The target is cysteine proteinase inhibitor 1-like, from Cucurbitaceae.

Target sequence: MSSSVANAPRQNDALLQGPKDDNIVGGWTPIENVEENSYVQEIGRFAVMEHNKQTGNHLKFLKVTKGWSQVVAGTNYRLILEAVNMAGMIWNYEAVVWDKPWEHSWTLISFIPLLKN

Starting binder sequence: QFFSKPFRRLKRRLKRKFRRAAARKGGKLSKEELARVMRRFARRERRRASGLSAAERDEVFEEVWLEMYQEFVPQ

The predicted pose of the binder on its target:
Amino acid sequence: MSSSVANAPRQNDALLQGPKDDNIVGGWTPIENVEENSYVQEIGRFAVMEHNKQTGNHLKFLKVTKGWSQVVAGTNYRLILEAVNMAGMIWNYEAVVWDKPWEHSWTLISFIPLLKN
Amino acid sequence: QFFSKPFRRLKRRLKRKFRRAAARKGGKLSKEELARVMRRFARRERRRASGLSAAERDEVFEEVWLEMYQEFVPQ
Repeated sequence: MSSSVANAPRQNDALLQGPKDDNIVGGWTPIENVEENSYVQEIGRFAVMEHNKQTGNHLKFLKVTKGWSQVVAGTNYRLILEAVNMAGMIWNYEAVVWDKPWEHSWTLISFIPLLKN
Repeated sequence: QFFSKPFRRLKRRLKRKFRRAAARKGGKLSKEELARVMRRFARRERRRASGLSAAERDEVFEEVWLEMYQEFVPQ
């Protein structure tokens, strides 16, 4: 699998099912106006911070540019975000975050650098 | 199974918060607005004695989340 950044999609069934298999209400729905959506922008910021914590990386979050959501027990977000990598370059990443709003924190499911076009 | 009085009270209180929020927004809520209502309510409930176990509270939150999503978020 070549880097698989573009093909390193969401955690499939595990992301869709959360704590209960029958909690999935629908498929992935595009999020409109993501750059003006402060809630989604904060989820993207969390994803970068959590990724850095888990891997020792030092990415600097810039913004989420595209995303989809899926209703489960809560919401799964799949986000395309920009961050500055350690080489000082802007790079694109796909992050998947499970958001159960009744819990204290979000859960980072995956974080994958995307191939440069 | 039979739901306890604290369970029913929590469910009713949470649903009321969603319905008030939706009324202020013309009867619809975005997914993000639904999440903000839930987060605020759950944060406050963590400070209260509820008479419910953590698992019972999570069950209320999960049930109401799905119901309110279907009711107020455009499909």

Every structure and every outcome described here is a computer prediction; none of it has been measured.

## Variant 1: K31R and W65G

The first variant makes two changes to the binder: K31R on helix 2 and W65G on helix 3. Together they are predicted to impair binding, so the parent sequence stays as it was. The model settles on no reliable placement for either sequence, so there are no contacts to compare. K31R keeps the positive charge, while W65G removes a large aromatic side chain. That loss may matter more, but the pair can't be separated.

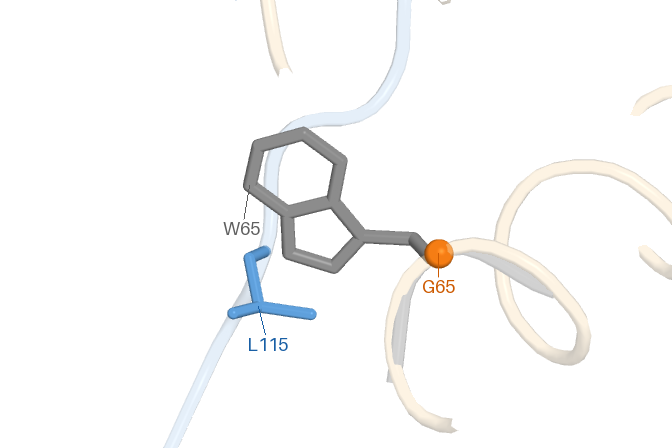
W65G, with the old binder laid onto the new pose: old side chain in gray, new one in orange, and the target's L115 in blue. These views use one predicted model apiece and draw its polar contacts as dashes; the description keeps to bonds found in a majority of the models.

## Variant 2: E62Q

On helix 3 of the binder, E62Q swaps a negatively charged side chain for a neutral one of nearly the same size. The variant comes out behind in the prediction, and E62 is kept. Again neither sequence has a dependable pose, so the contacts can't say why. What can be said is that removing the charge, with size held almost constant, brings no predicted benefit here.

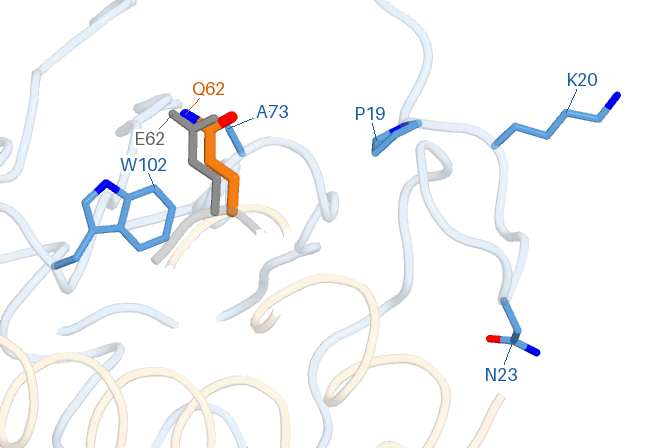
E62Q, drawn with the target's P19, K20, N23, A73 and W102.

## Variant 3: F61M

One position back on helix 3, F61M replaces an aromatic ring with a flexible, unbranched side chain that is still nonpolar. It is expected to be a weaker binder, and the parent sequence is unchanged. With no trustworthy pose before or after, the reason stays open, though the loss of the flat ring is a reasonable suspect.

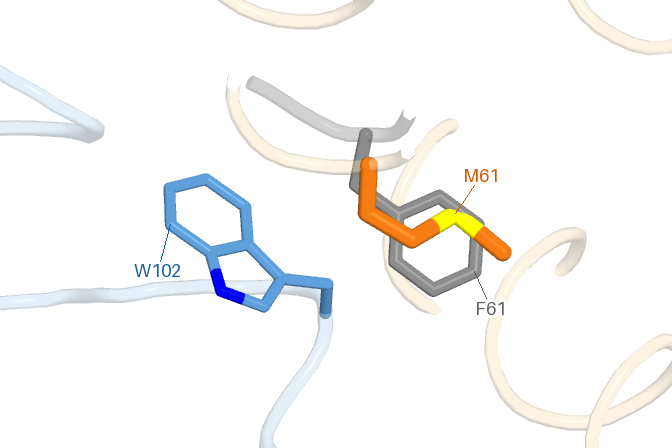
F61M, drawn with the target's W102.

## Variant 4: R39M

R39M, on helix 2 of the binder, trades a long, positively charged side chain for a nonpolar one. Predicted affinity stays about level, so the change is not carried forward. The placement remains uncertain for both sequences. This near-tie therefore says little about what the binder's R39 could do in a well-defined interface.

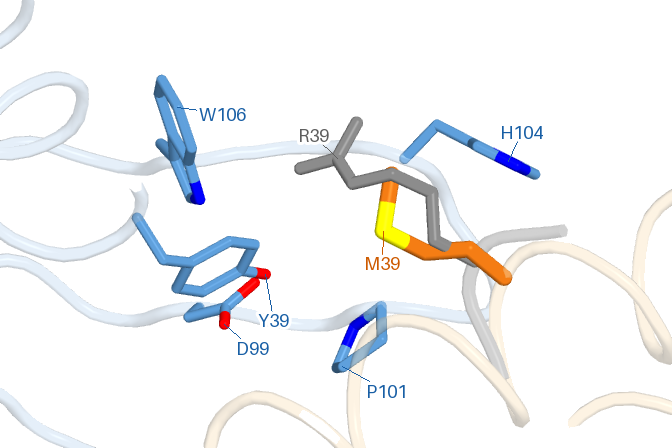
R39M, drawn with the target's Y39, D99, P101, H104 and W106.

## Variant 5: R46G

Further along helix 2, R46G removes a charged side chain entirely and puts glycine in its place. The variant is predicted to impair binding, and R46 stays. There are still no reliable contacts to consult. Glycine tends to loosen helices, which may contribute, as may the lost charge.

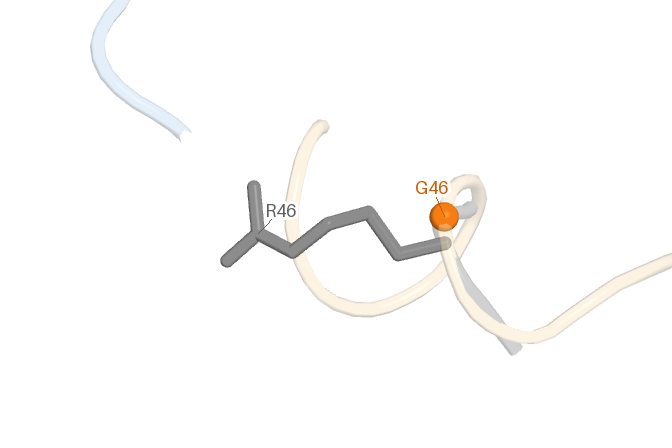
R46G, with the old binder laid onto the new pose and no target residue close enough to be drawn.

## Variant 6: K31L

K31L returns to the start of helix 2, replacing the binder's charged lysine with a nonpolar leucine. It comes out far ahead in the prediction and becomes the new parent sequence. The model now gives a confident pose, in which the binder's L31 rests against the target's V71 and T75. A likely reason is that a greasy side chain suits V71 better than a charged one does. The earlier K31R, which kept the charge, brought no gain, although it was tested alongside W65G.

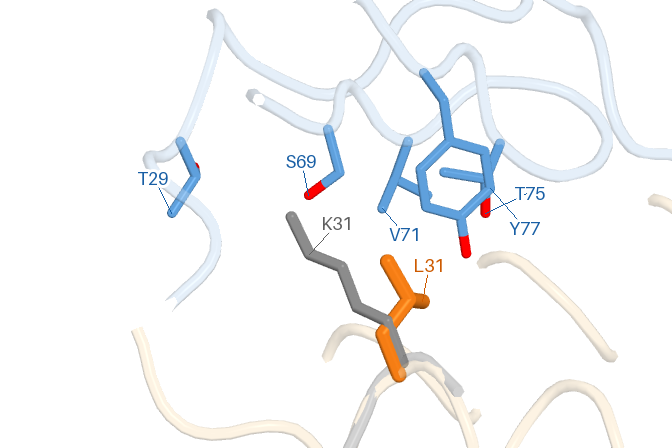
K31L, drawn with the target's T29, S69, V71, T75 and Y77.

## Variant 7: E32M and R39P

Two helix 2 positions change together here, E32M and R39P. Predicted affinity decreases sharply, and both changes are dropped. In the parent sequence, the binder's E32 lies against the target's Y39. The binder's R39 does much more: it hydrogen-bonds to the target's Y39, lies against Y39, P101 and H104, and makes a hydrogen bond to H104 through its own backbone. In the variant the confident pose is gone. Proline is a poor fit in the middle of a helix, so R39P may be the more damaging change, but this pair doesn't prove it.

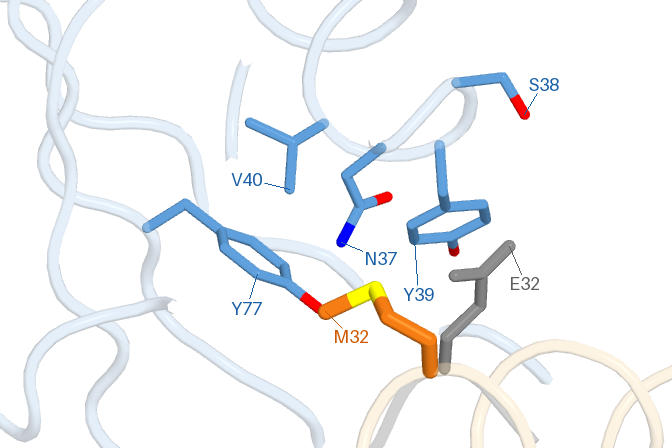
E32M, drawn with the target's N37, S38, Y39, V40 and Y77.

## Variant 8: R43D

R43D reverses a charge on helix 2 of the binder. The prediction sees no real difference, and the parent sequence keeps R43. Before the change, R43 only grazes the target's H104. Afterwards, D43 hydrogen-bonds to H104 and rests against it, but two other hydrogen bonds to H104 disappear, one from the backbone of the binder's R39 and one from its R46. The local gain may simply be cancelled by those losses.

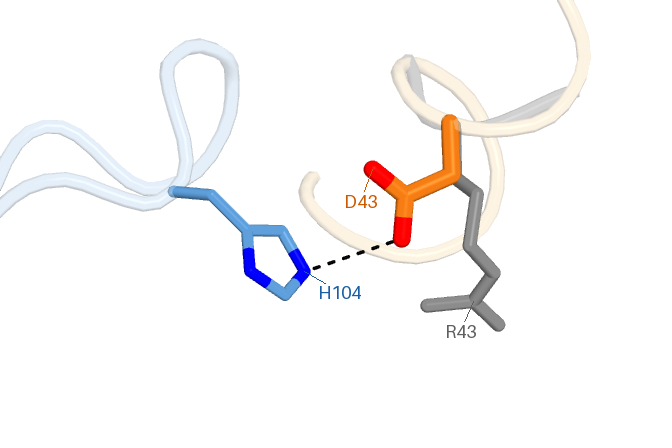
R43D, drawn with the target's H104.

## Variant 9: L31Y

L31Y tests the new leucine against a larger, aromatic side chain that carries a hydroxyl. It is expected to be a much weaker binder, and L31 is retained. The leucine's contacts with the target's V71 and T75 can't be traced in the variant, because the confident pose is lost. Tyrosine may be too bulky for this spot, which would make size matter here as well as the absence of charge.

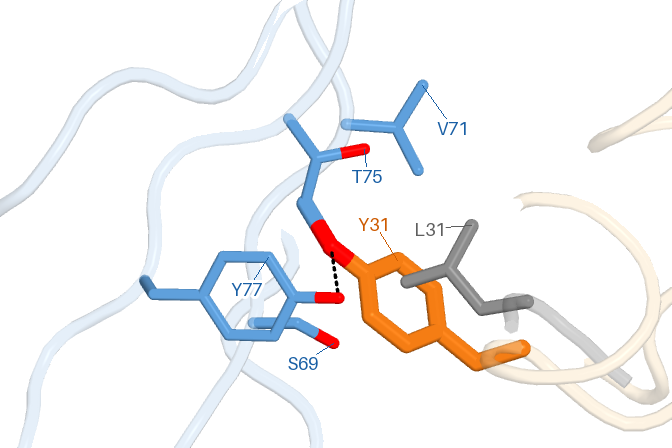
L31Y, drawn with the target's S69, V71, T75 and Y77.

## Variant 10: E62T

E62T revisits helix 3, exchanging the binder's glutamate for a shorter, uncharged threonine. The variant is predicted to improve binding and becomes the parent sequence. E62 touches the target's A73 and W102, while T62 keeps the contact with A73. Nearby, the binder's D58 gains a salt bridge with the target's K100 and a hydrogen bond to W102. The shorter side chain may suit this crowded spot better. Losing the charge isn't a sufficient explanation, since E62Q also lost it and fared worse, albeit without a reliable pose.

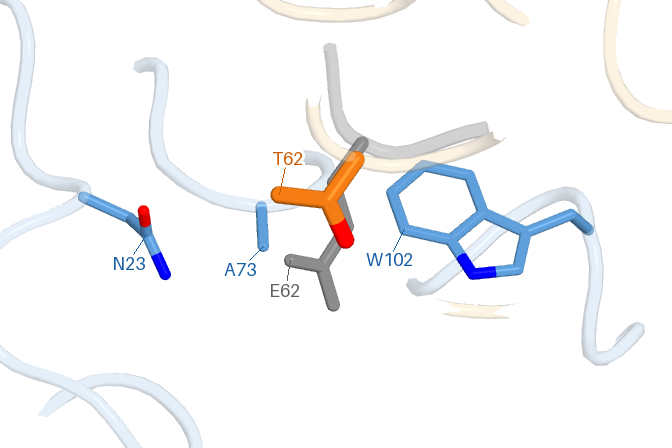
E62T, drawn with the target's N23, A73 and W102.

## Variant 11: E67L

E67L puts a nonpolar leucine in place of a charged glutamate on helix 3. Predicted affinity is essentially unchanged, so E67 stays. Neither side chain has a lasting contact with the target, which fits the flat result. The only shift is elsewhere, where the binder's R43 now leans on the target's H104, with no visible benefit.

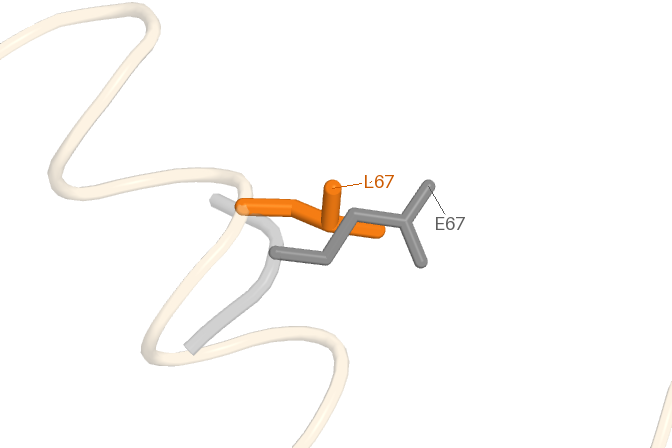
E67L, with no target residue close enough to be drawn.

## Variant 12: F61V

F61V shrinks the binder's aromatic ring on helix 3 to a small, branched side chain. Predicted affinity decreases by a large margin, and F61 is kept. Both F61 and V61 touch the target's W102, so the contact survives in name. However, the binder's D58 loses its salt bridge with K100 and its hydrogen bond to W102. Valine offers W102 less surface and no ring, which may leave this region less well held.

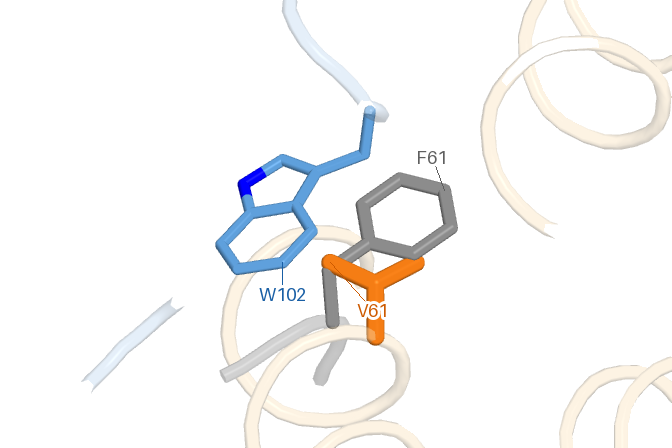
F61V, drawn with the target's W102.

## Variant 13: R43Y and F61V

The same F61V now comes with R43Y on helix 2. The pair comes out behind the parent sequence, and neither change is carried forward. The binder's Y43 lies against the target's W102, E103 and H104, where R43 had only grazed H104, and the binder's R36 gains a hydrogen bond to S38. Against that, hydrogen bonds from R39 to Y39 and from R46 to H104 are lost, as is the salt bridge from D58 to K100. The predicted loss is smaller than with F61V alone, so the aromatic Y43 may compensate in part.

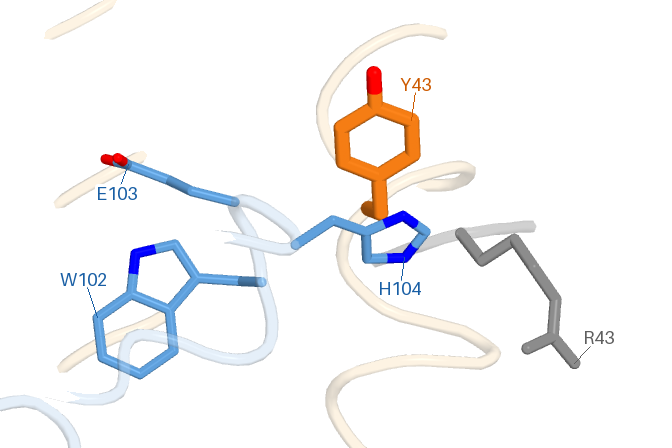
R43Y, drawn with the target's W102, E103 and H104.

## Variant 14: Y69L

Near the end of helix 3, Y69L replaces an aromatic side chain with a smaller nonpolar one. It is expected to be a far weaker binder, and Y69 remains. In the parent sequence, the binder's Y69 covers the target's V25 and V71, while the variant has no confident pose at all. Greasiness alone doesn't seem to be enough here; the size of the aromatic ring may be what counts.

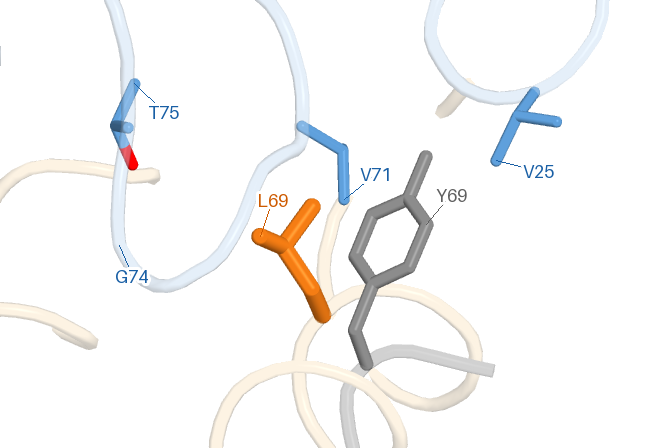
Y69L, drawn with the target's V25, V71, G74 and T75.

## Variant 15: Y69M

Y69M tries a longer, more flexible nonpolar side chain at the same place. This variant is also predicted to impair binding, though less severely than Y69L, and the tyrosine stays. The binder's M69 still reaches the target's V71 but loses V25. Its L31 shifts from V71 to Y77, and W65 gives up a hydrogen bond to the backbone of V72. A new contact between the binder's R43 and H104 doesn't make up for this. Methionine probably fills the space less completely than the ring.

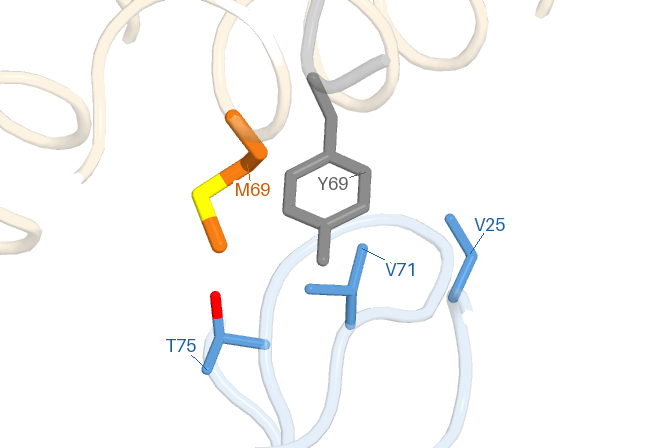
Y69M, drawn with the target's V25, V71 and T75.

## Variant 16: A42R

A42R places a long, charged arginine where helix 2 has a tiny alanine. Predicted affinity falls steeply, and A42 is kept. The alanine sits directly against the target's W102, and the variant loses its confident pose. The likely reason is bulk: so close to W102, there may be no room for a large side chain.

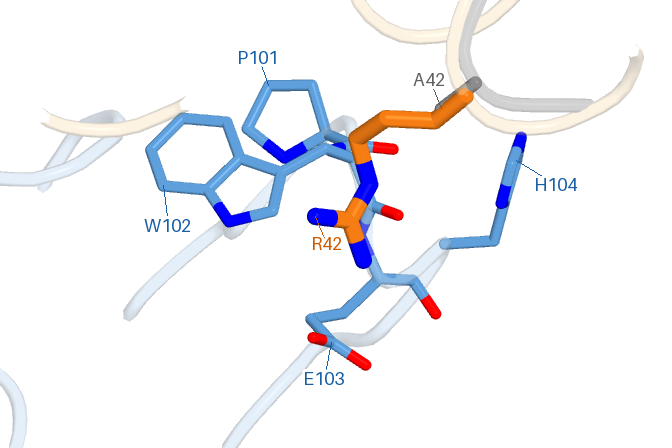
A42R, with the variant laid onto the earlier design's pose and the target's P101, W102, E103 and H104 drawn.

## Variant 17: V37I

V37I is a subtle change on helix 2, lengthening one nonpolar side chain slightly. The variant comes out ahead in the prediction and becomes the parent sequence. The contacts don't explain why. Neither V37 nor I37 has a lasting contact with the target, and the only recorded shift is a loss, the hydrogen bond from the binder's R46 to H104.

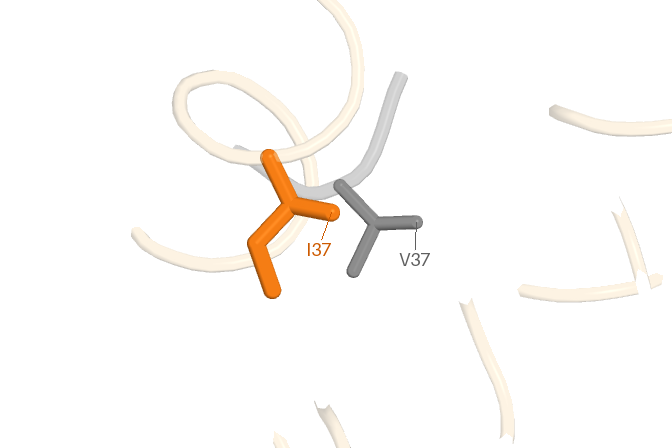
V37I, with no target residue close enough to be drawn.

## Variant 18: E32S and R43K

Two helix 2 changes arrive together: E32S, from charged to small and polar, and R43K, from one positive charge to another. The pair is expected to be a stronger binder, and both are carried forward. The binder's S32 keeps its contact with the target's Y39 and adds a hydrogen bond to N37. K43, like R43, only grazes H104, while the binder's R39 gains a hydrogen bond to H104. The new bond from S32 may help, but neither change was tested alone.

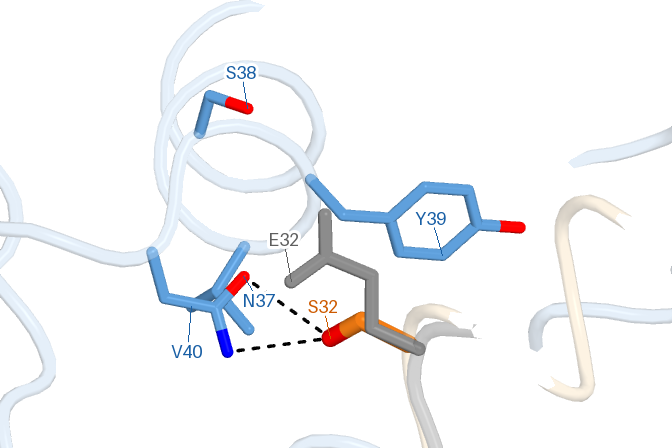
E32S, drawn with the target's N37, S38, Y39 and V40.

## Variant 19: T62A

T62A trims the binder's threonine on helix 3 down to alanine. Predicted affinity drops heavily, and T62 stays. The threonine touches the target's A73 and W102; the alanine keeps only W102. The binder's R39 also loses its hydrogen bond to H104. New contacts from K43 to H104 and from R46 to the backbone of W102 don't rescue the variant. Alanine may be too small to fill the space beside A73.

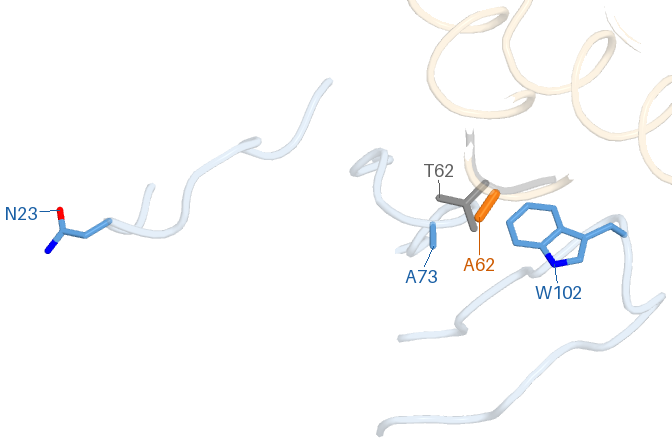
T62A, drawn with the target's N23, A73 and W102.

## What this target wants from a binder

The best design overall is the one from variant 18, carrying K31L, E62T, V37I, E32S and R43K. It is predicted to bind far better than the starting sequence.

Final binder sequence: QFFSKPFRRLKRRLKRKFRRAAARKGGKLSLSELARIMRRFAKRERRRASGLSAAERDEVFTEVWLEMYQEFVPQ

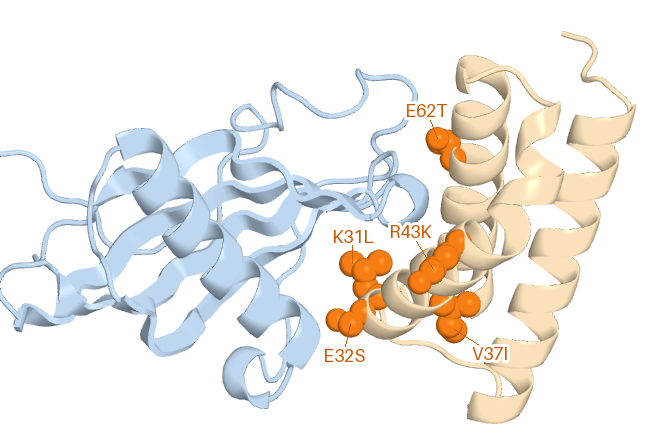
The whole complex, with the target in pale blue, the binder in pale orange, and the side chains that differ from the start as orange spheres.

The predictions favor a nonpolar patch framed by polar contacts. At one end, the target's V71 and T75 favor a mid-sized, uncharged side chain: leucine at binder position 31, rather than lysine or tyrosine. Beside it, V25 and V71 favor tyrosine at position 69, where leucine and methionine both fall short.

The target's W102 is the other center. It favors an aromatic F61 and a small A42, and valine at 61 or arginine at 42 is best avoided. At position 62, threonine appears to be the right size between W102 and A73, with alanine too small and glutamate less favorable. W65 spans much of this surface and hydrogen-bonds to the backbone of V72 and G74, so it is sensible to keep, though its only test was in a pair.

Around this patch, the binder's R39 engages Y39, P101 and H104, S32 and R36 hydrogen-bond to N37 and S38, and D58 pairs with K100, despite sitting near the like-charged E103. Proline at 39 looks risky, though it too was tested only in a pair. Position 43 seems tolerant, and E67 has little influence. I37 is a reminder that a predicted gain can come without any visible contact.